# A minibinder meets the aromatic loops of ribonuclease HII

A phenylalanine sits on a loop of ribonuclease HII from Campylobacter hominis, with side chains from two helices of a 90-residue minibinder gathered around its ring. Every structure and binding effect described here is computed, not measured.

Target sequence: MKICGIDEAGRGPLAGPLHIAGCILNKQIEGLKDSKKLSEKRREILYEEIIKNSTYKIVKFSAAQIDKFGLSKCLKLGLNELVDFFAPFEVKIIFDGNSKFGAEGFETMVKADDKIKEVSAASILAKVSRDRVMRNFDIKFPFYDFAKNKGYGSKAHIEAIQKYGYCEIHRKSFHLKHLQGILEF

Starting binder: QPRFSDADAERLEAVARRLLRKVERSGRVTRDDRSIYQNLLRISARALAHLDDPDGPVARELRAVAYRMIEDLGPDDAVARRVRRALARQ

Here is the predicted structure of the unmutated complex.
């Protein structure tokens, strides 16, 4: 039975979207194990190889959608959408992690992206597609260094929010105490 | 309280002028342009409130581009209205 791997990128950042990817490999792809140790450039190369040689889907939730529904609900909705998309392929579905977020139709496995090549491929799809979005947001909103921090709450990113205020892609529902009381004009 | 140097304000002005030129060439303000203008206006208002020399040439240029961005957003934009009020108090 073929495996569909699912992984996400962007649960923790203060800004930008959540991406959830599902992937069935149609051909063998070299280098999927240890993909976390690869340079950004090599992950981009693997991304292109995966999209050419897999059946895949990426579900995305904006910062505004995360603020509206909450992160857990976005994960539930995205996992349900992927399960529905892959149902016709009669595959075993494995999601990287230890929680189903109230969705059904798959198994969970901690560190599955290190163990299962289809999950590693899904991890690359989610991360690279999200990183590309964040680089484009750096062009639009250049005062927050999104190209480097990818929206994660580094000290420098938090200081930028304190100095410049929020922009459109910040997840304002993420209640960080040192960011409470940010004055908006 | 955040601090804004003349260099910060000059960078902000340069970013704003790039978008102003893009909008001028295209003849329209897209949804993305509006979002970027709103961000730049909020930062501009913060910068102008915290510059050491509010009447200096850096402050005057930043204020000039802020009014141009307000004009491009139009009278119905909530951010443009708030920033216009803040600038008028100066």
């Amino acid at each position: 039975m073929k495996i569909c791997g699912i992984d996400e990128a962007g649960r923790g950042p203060l800004a930008g979207p959540l991406h959830i990817a599902g992937c069935i490999l149609n051909k063998q792809i070299e280098g999927l194990k240890d993909s976390k140790k690869l340079s950004e450039k090599r992950r981009e190369i693997l991304y292109e190889e995966i999209i050419k040689n897999s059946t895949y889907k990426i579900v995305k939730f904006s910062a505004a959608q995360i603020d509206k529904f909450g992160l857990s609900k976005c994960l539930k909705l995205g996992l349900n959408e992927l399960v529905d998309f892959f149902a016709p392929f009669e595959v075993k579905i494995i999601f990287d992690g230890n929680s189903k977020f109230g969705a059904e139709g798959f198994e969970t496995m901690v560190k599955a992206d290190d163990k299962i090549k289809e999950v590693s491929a899904a991890s690359i799809l989610a991360k690279v597609s999200r990183d590309r979005v964040m680089r484009n947001f750096d062009i639009k909103f250049p005062f927050y260094d999104f190209a480097k921090n990818k929206g994660y709450g580094s000290k420098a990113h938090i200081e930028a929010i304190q100095k410049y205020g929020y922009c459109e892609i910040h997840r304002k529902s993420f209640h960080l105490k040192h960011l409470q009381g940010i004055l908006e004009f | 309280q955040p601090r804004f140097s003349d260099a910060d304000a000059e960078r902000l002005e340069a970013v704003a002028r790039r978008l102003l030129r893009k909008v001028e060439r295209s003849g329209r303000v897209t949804r993305d342009d509006r979002s970027i203008y709103q961000n730049l206006l909020r930062i501009s208002a913060r910068a102008l409130a915290h510059l050491d020399d509010p009447d200096g040439p850096v402050a005057r240029e930043l204020r000039a581009v802020a009014y141009r961005m307000i004009e491009d957003l139009g009278p119905d934009d909530a951010v443009a209205r708030r920033v216009r009020r803040a600038l008028a108090r100066q």

That ring is the target's Phe143, part of a site that includes Phe141, Tyr144, Tyr164 and the terminal Phe185. Below, residues numbered above 90 belong to the target and the rest to the binder. Each variant is built on, and compared with, the best design so far, called the incumbent.

## The rim of the interface

Problem: The binder's Ala86, in helix 4, rests against the target's Phe185. In what direction, if any, would A86M move binding?

Solution: Predicted binding stays put, and so does the incumbent. Methionine still touches Phe185, but Arg46 and Arg82 lose hydrogen bonds to the backbone of the target's tail, perhaps offsetting any benefit.

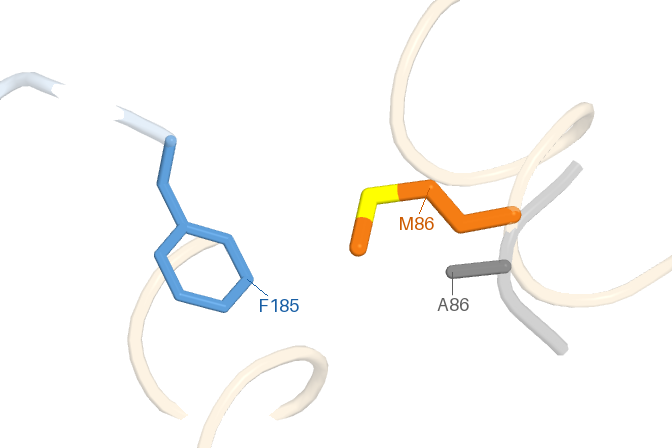
A86M beside target Phe185, with the old side chain gray, the new one orange and the target blue. These views use one predicted model apiece and draw its polar contacts as dashes; the discussion ignores those that don't recur across predictions.

Problem: Gln1 has no steady contact with the target. If the budget covers only variants that improve binding, does Q1M qualify?

Solution: It doesn't; predicted binding slips slightly. Met1 finds no lasting partner either, and the contacts don't explain the dip.

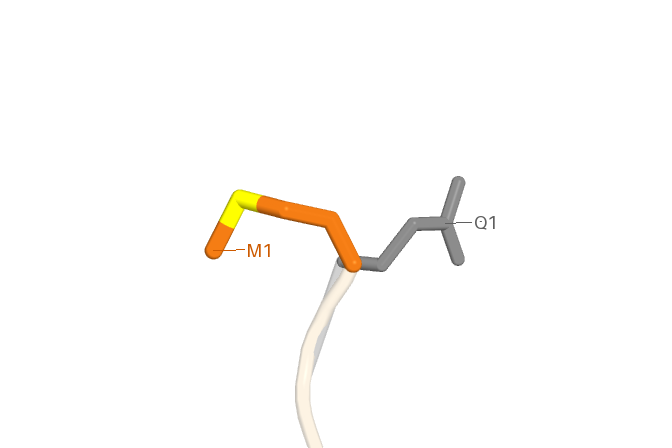
Q1M, with no target residue near enough to draw.

Problem: Ser35 hydrogen-bonds to the target's Glu168, and Ala86 touches Phe185. Would S35I plus A86V count as affinity maturation?

Solution: No, the pair sharply erodes predicted affinity. Ile35 lies against Phe141 and Glu168, and Val86 still meets Phe185. The serine's hydrogen bond is gone, as are those from Arg11 to Pro142 and Asn39 to Tyr144, though both residues find other partners. This rearrangement may be the cost, but neither edit can be singled out.

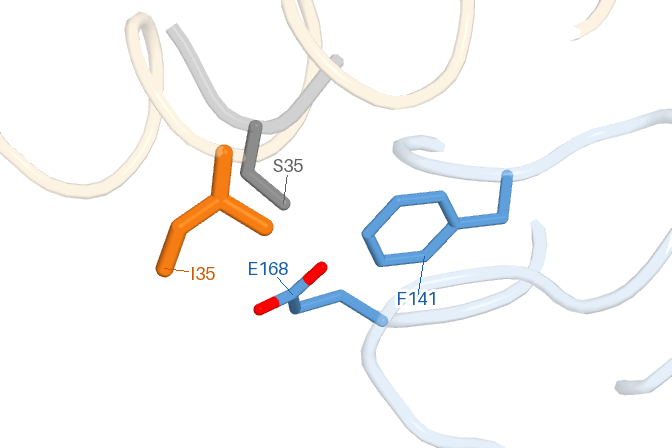
S35I beside target Phe141 and Glu168.

Problem: Ile36, in helix 2, leans on the target's Lys140. Which way, if any, would I36Q move binding?

Solution: Slightly upward in the prediction, so I36Q joins the incumbent. Glutamine touches the same lysine, and its amide may be a little more comfortable beside a charged group.

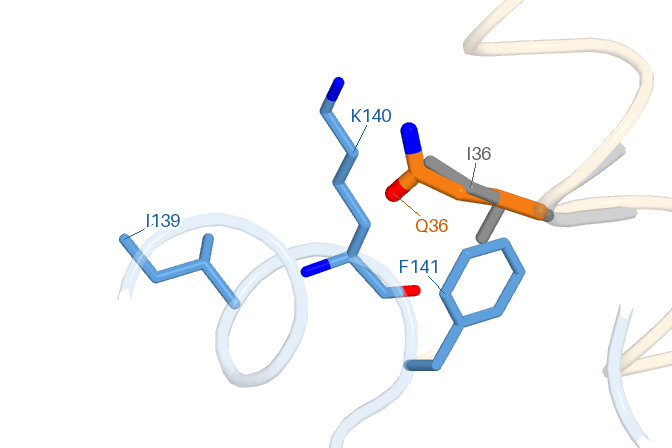
I36Q with target Ile139, Lys140 and Phe141.

## The aromatic center and the target's tail

Problem: Ile43 touches both Phe143 and Tyr164 of the target. Does I43M earn a place on a budget reserved for better binders?

Solution: It doesn't; predicted binding falls steeply, and the binder has no reliable placement. Methionine is also hydrophobic, so isoleucine's compact, branched shape may matter here.

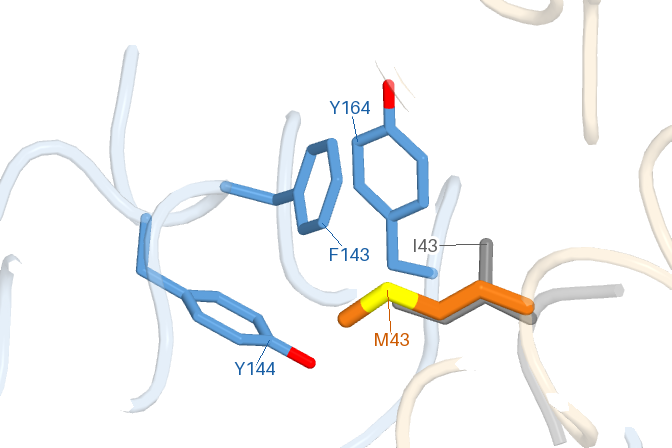
I43M among target Phe143, Tyr144 and Tyr164.

Problem: Leu12, in helix 1, sits against Phe143. Would L12W be an affinity-maturing edit?

Solution: No, modelled affinity stays flat and the incumbent stands. Tryptophan only grazes Phe143. Asp8 gains a hydrogen bond to Tyr164 while Arg42 loses its salt bridge to Glu184, among shifts that may cancel out.

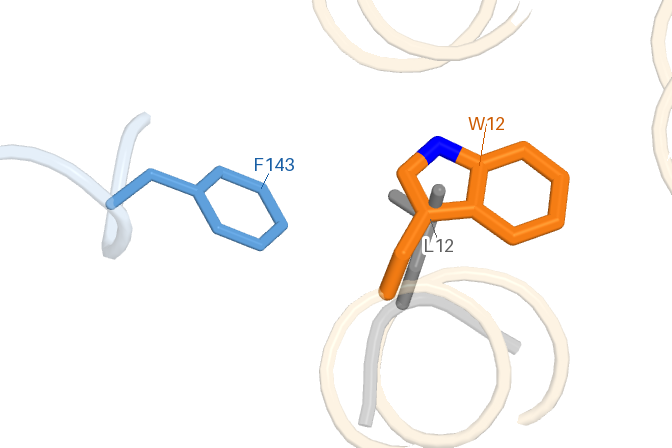
L12W next to target Phe143.

Problem: L12V shortens that same leucine beside Phe143. In what direction, if any, would binding move?

Solution: Upward, by prediction, and the incumbent now carries L12V with I36Q. Valine keeps the contact with Phe143. It may let the helix settle more easily, but no new contact explains the gain, and the tolerance of tryptophan argues against a simple size rule.

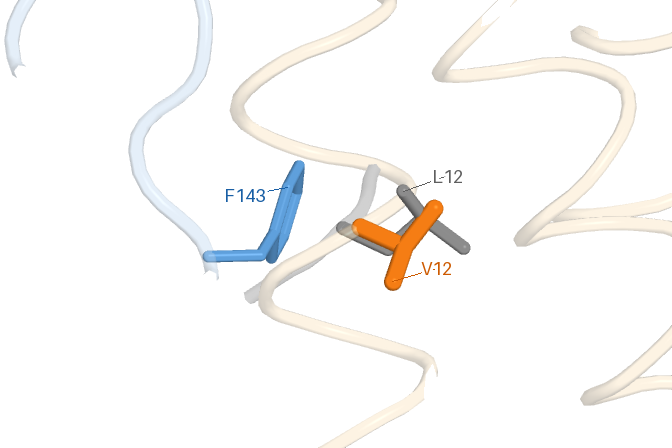
L12V next to target Phe143.

Problem: Ala45 touches the target's Phe185. With room only for improvements, does A45W make the cut?

Solution: It doesn't; computed binding is flat. Tryptophan reaches Leu183 as well as Phe185, and Arg42 gains a hydrogen bond to the Phe185 backbone. Chain ends are often mobile, which may limit the value of extra contact there.

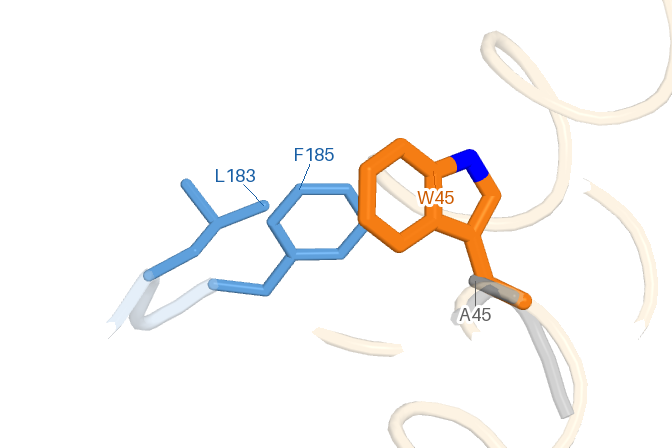
A45W with target Leu183 and Phe185.

Problem: I43E puts an acid where isoleucine meets Phe143 and Tyr164. Would it mature affinity?

Solution: No, predicted affinity drops heavily, and no convincing bound arrangement emerges. Burying a carboxylate against these rings would probably strip away its water with little in return.

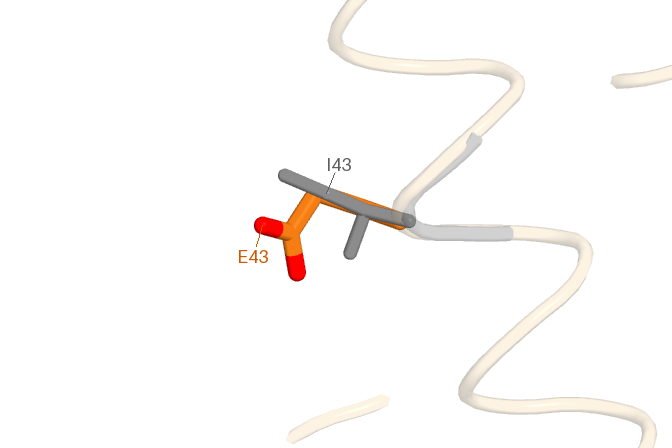
I43E, with the old binder laid onto the new pose and no target residue close enough to draw.

Problem: Arg11 lies against Phe143 and hydrogen-bonds to the backbone of the target's Pro142. Where, if anywhere, would R11M take binding?

Solution: Far downward in the prediction. Methionine keeps the ring contact but cannot donate the hydrogen bond, and Arg42, Ala45 and Val83 all let go of Phe185. The bond may help set the angle of the whole binder.

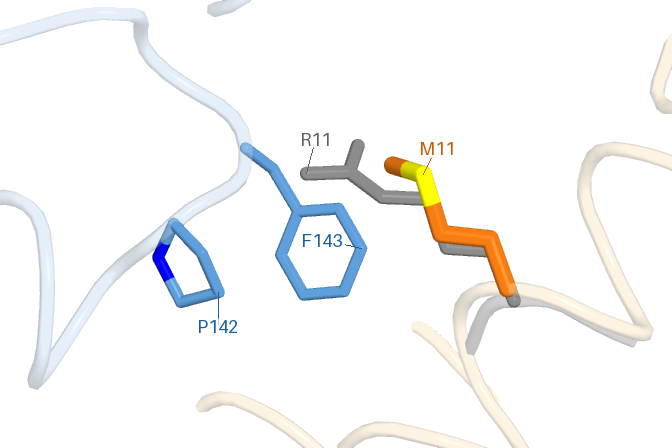
R11M beside target Pro142 and Phe143.

Problem: I43A trims the side chain spanning Phe143 and Tyr164 to a methyl group. Does it qualify if only gains get funded?

Solution: It doesn't; predicted binding is much weaker. Alanine retains Tyr164 but no longer reaches Phe143. Taken with methionine and glutamate, this suggests that the position needs hydrophobic bulk of a particular shape.

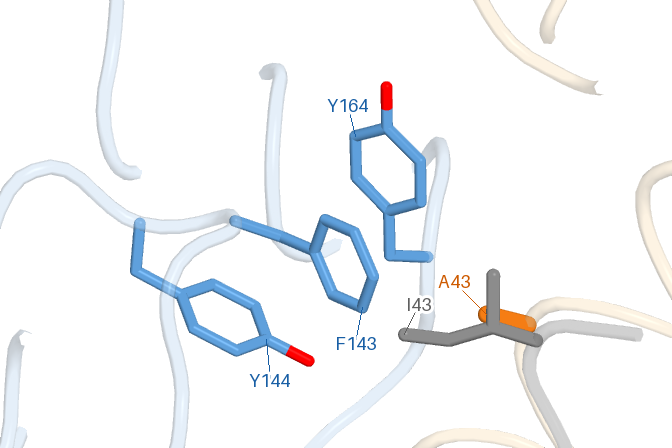
I43A among target Phe143, Tyr144 and Tyr164.

## The flanks around Lys140 and Lys163

Problem: Pro2 touches the target's Lys163, while Arg46 lies along Tyr164 and, in this incumbent, hydrogen-bonds to the Ile182 backbone. Would P2E with R46S mature affinity?

Solution: No, modelled affinity erodes severely, leaving no trustworthy pose. Serine is probably too short to do the arginine's work, although the loss of proline could also contribute.

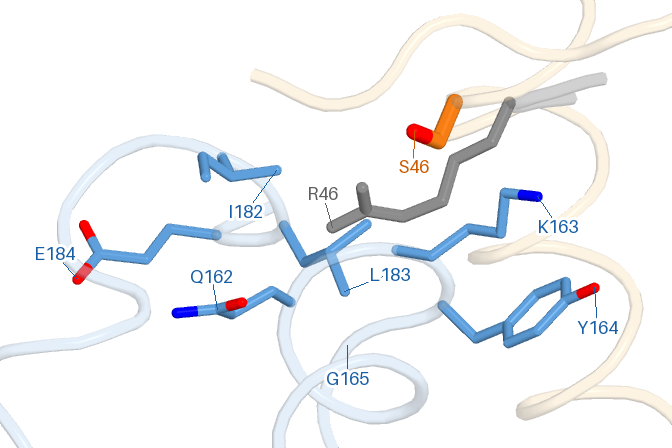
R46S with target Gln162 to Gly165 and Ile182 to Glu184.

Problem: Gln36 rests on Lys140. In what direction, if any, would Q36T move binding?

Solution: Downward, as computed. Threonine keeps that contact and adds a hydrogen bond to the lysine's backbone, but Asn39 loses its bond to Tyr144 and Val15 leaves Pro142. The local gain may come at the expense of the wider fit.

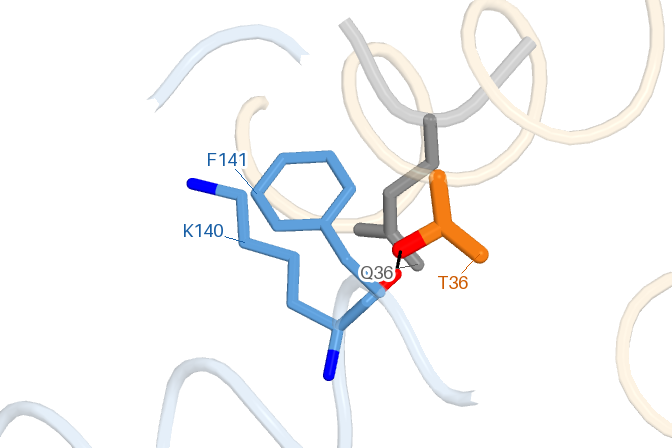
Q36T beside target Lys140 and Phe141.

Problem: Pro2 meets Lys163, and Val83 meets Phe185. Does P2Q with V83S belong in a budget for stronger binding?

Solution: It doesn't; predicted binding falls a long way. Gln2 still touches Lys163, but Ser83 has no stable partner, Arg42 and Ala45 lose Phe185, and Asp32 ends up near the like-charged Glu168. Lost hydrophobic cover for Phe185 is a plausible cause, though the two edits are not separated.

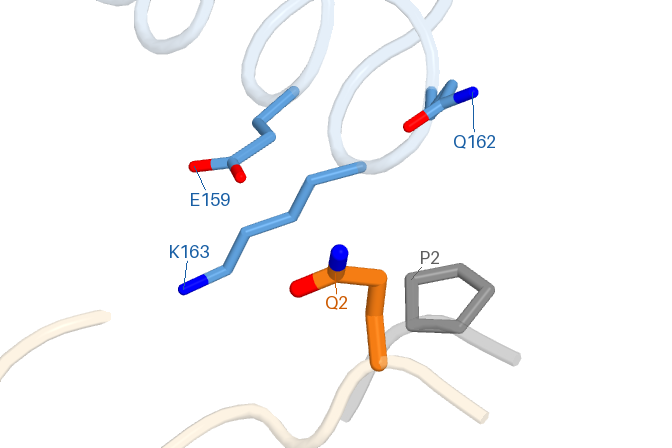
P2Q with target Glu159, Gln162 and Lys163.

Problem: Phe4, in the binder's opening loop, presses against Lys163 and Tyr164. Is F4Q an affinity-maturing edit?

Solution: No, predicted affinity is far lower, and the binder's position becomes uncertain. An amide is probably a poor substitute for a broad ring against the tyrosine and the lysine's hydrocarbon stem.

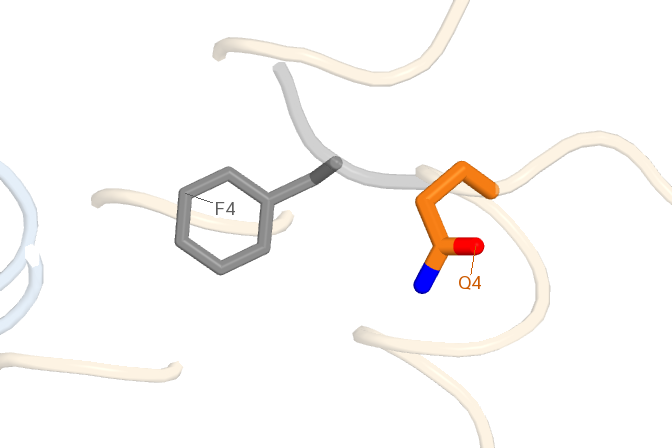
F4Q, with the old binder overlaid on the new pose and no target residue within drawing range.

## Helix 2 and the opening loop

Problem: Gln36 touches Lys140, and Arg42 lies against Phe185. Which way, if any, would Q36I with R42G move binding?

Solution: Upward in the prediction, and both edits enter the incumbent. The restored Ile36 touches Lys140 and Phe141, while Gly42 only brushes Phe185. Val79 now reaches that ring, and Arg46 gains a hydrogen bond to the Tyr164 backbone. Removing the long side chain may let the target's tail settle, but this variant alone cannot divide the credit.

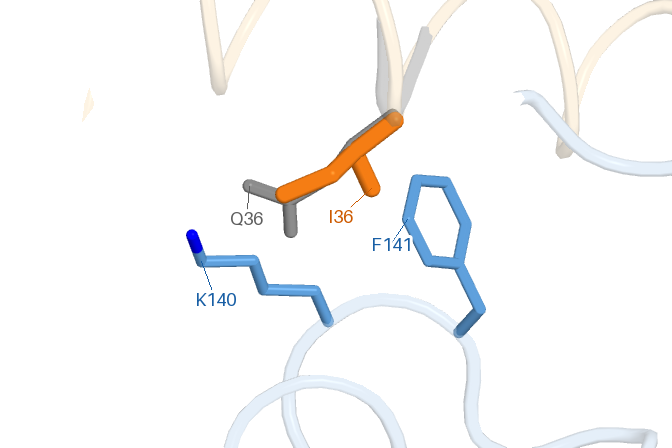
Q36I beside target Lys140 and Phe141.

Problem: Arg46 now contacts Tyr164 and Leu183 and hydrogen-bonds to the backbone of each. On an improvements-only budget, does R46K qualify?

Solution: It doesn't; predicted binding goes down. Lysine keeps the charge and the Tyr164 contact but makes neither hydrogen bond. Arginine's forked guanidinium group seems better able to bridge two stretches of backbone.

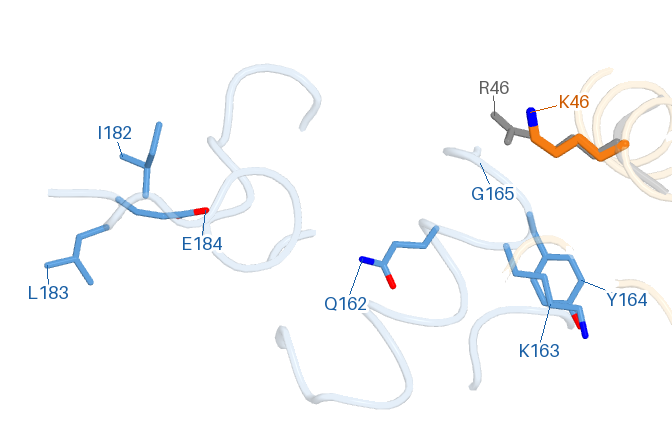
R46K with target Gln162 to Gly165 and Ile182 to Glu184.

Problem: Gly42 makes only glancing contact with Phe185. Would restoring arginine with G42R mature affinity?

Solution: No, it erodes computed affinity. Arg42 lies against Phe185 again, while Ile36 loses Phe141 and Asn39 loses Cys167. Because only position 42 changes, glycine earns credit in this background, perhaps by letting helix 2 seat more closely.

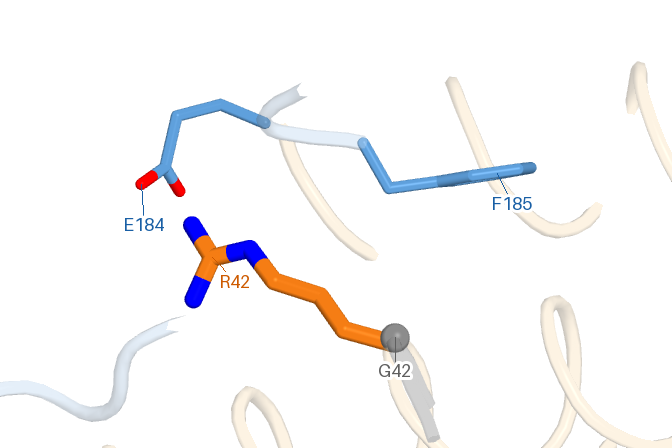
G42R beside target Glu184 and Phe185.

Problem: Pro2 rests against Lys163. In what direction, if any, would P2R move binding?

Solution: In neither; predicted binding holds about level, and proline stays. Arg2 keeps the Lys163 contact and hydrogen-bonds to Gln162, but a bond from a presumably flexible chain end may be worth little.

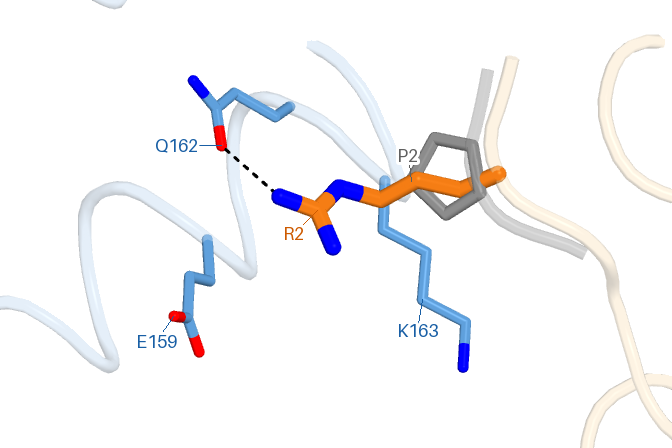
P2R with target Glu159, Gln162 and Lys163.

## What this target wants from a binder

The best design overall is the last incumbent: QPRFSDADAERVEAVARRLLRKVERSGRVTRDDRSIYQNLLGISARALAHLDDPDGPVARELRAVAYRMIEDLGPDDAVARRVRRALARQ

It differs from the start by L12V and R42G, since position 36 has returned to isoleucine. Its predicted binding is far better than the starting binder's, and its interface is modelled with confidence.

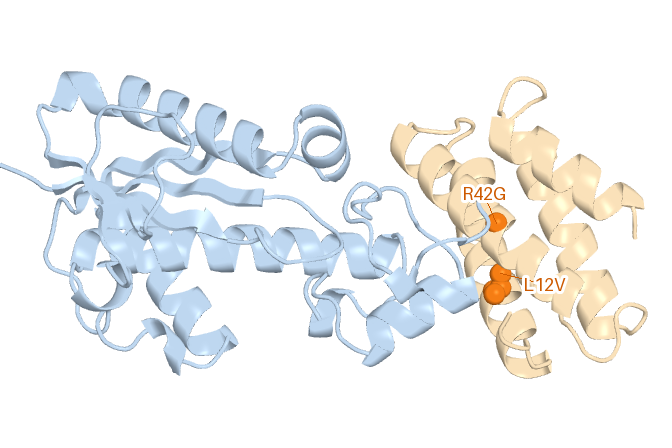
The final complex, with the target pale blue, the binder pale orange and side chains that differ from the start as orange spheres.

The predictions favor well-fitted hydrophobic side chains around the target's Phe143 and Tyr164. On the binder, that means Ile43 touching both rings, Phe4 against Tyr164 and Lys163, and valine at position 12 beside Phe143. They also favor two arginines that combine packing with hydrogen bonds to the target's backbone: Arg11 to Pro142, and Arg46 to Tyr164 and Leu183.

Near Phe185, glycine is preferred to arginine at binder position 42, with Ala45, Val79, Arg82 and Val83 surrounding the target residue. On the Lys140 flank, position 36 accommodates isoleucine or glutamine, while threonine fares worse than glutamine.

The edits to avoid, by these predictions, are those that shrink, charge or reshape Ile43, replace the ring of Phe4 with an amide, or remove the hydrogen bonds of Arg11 or Arg46. The larger side chains tried singly at positions 2, 12, 45 and 86 bring no expected gain in binding, even when they add contacts.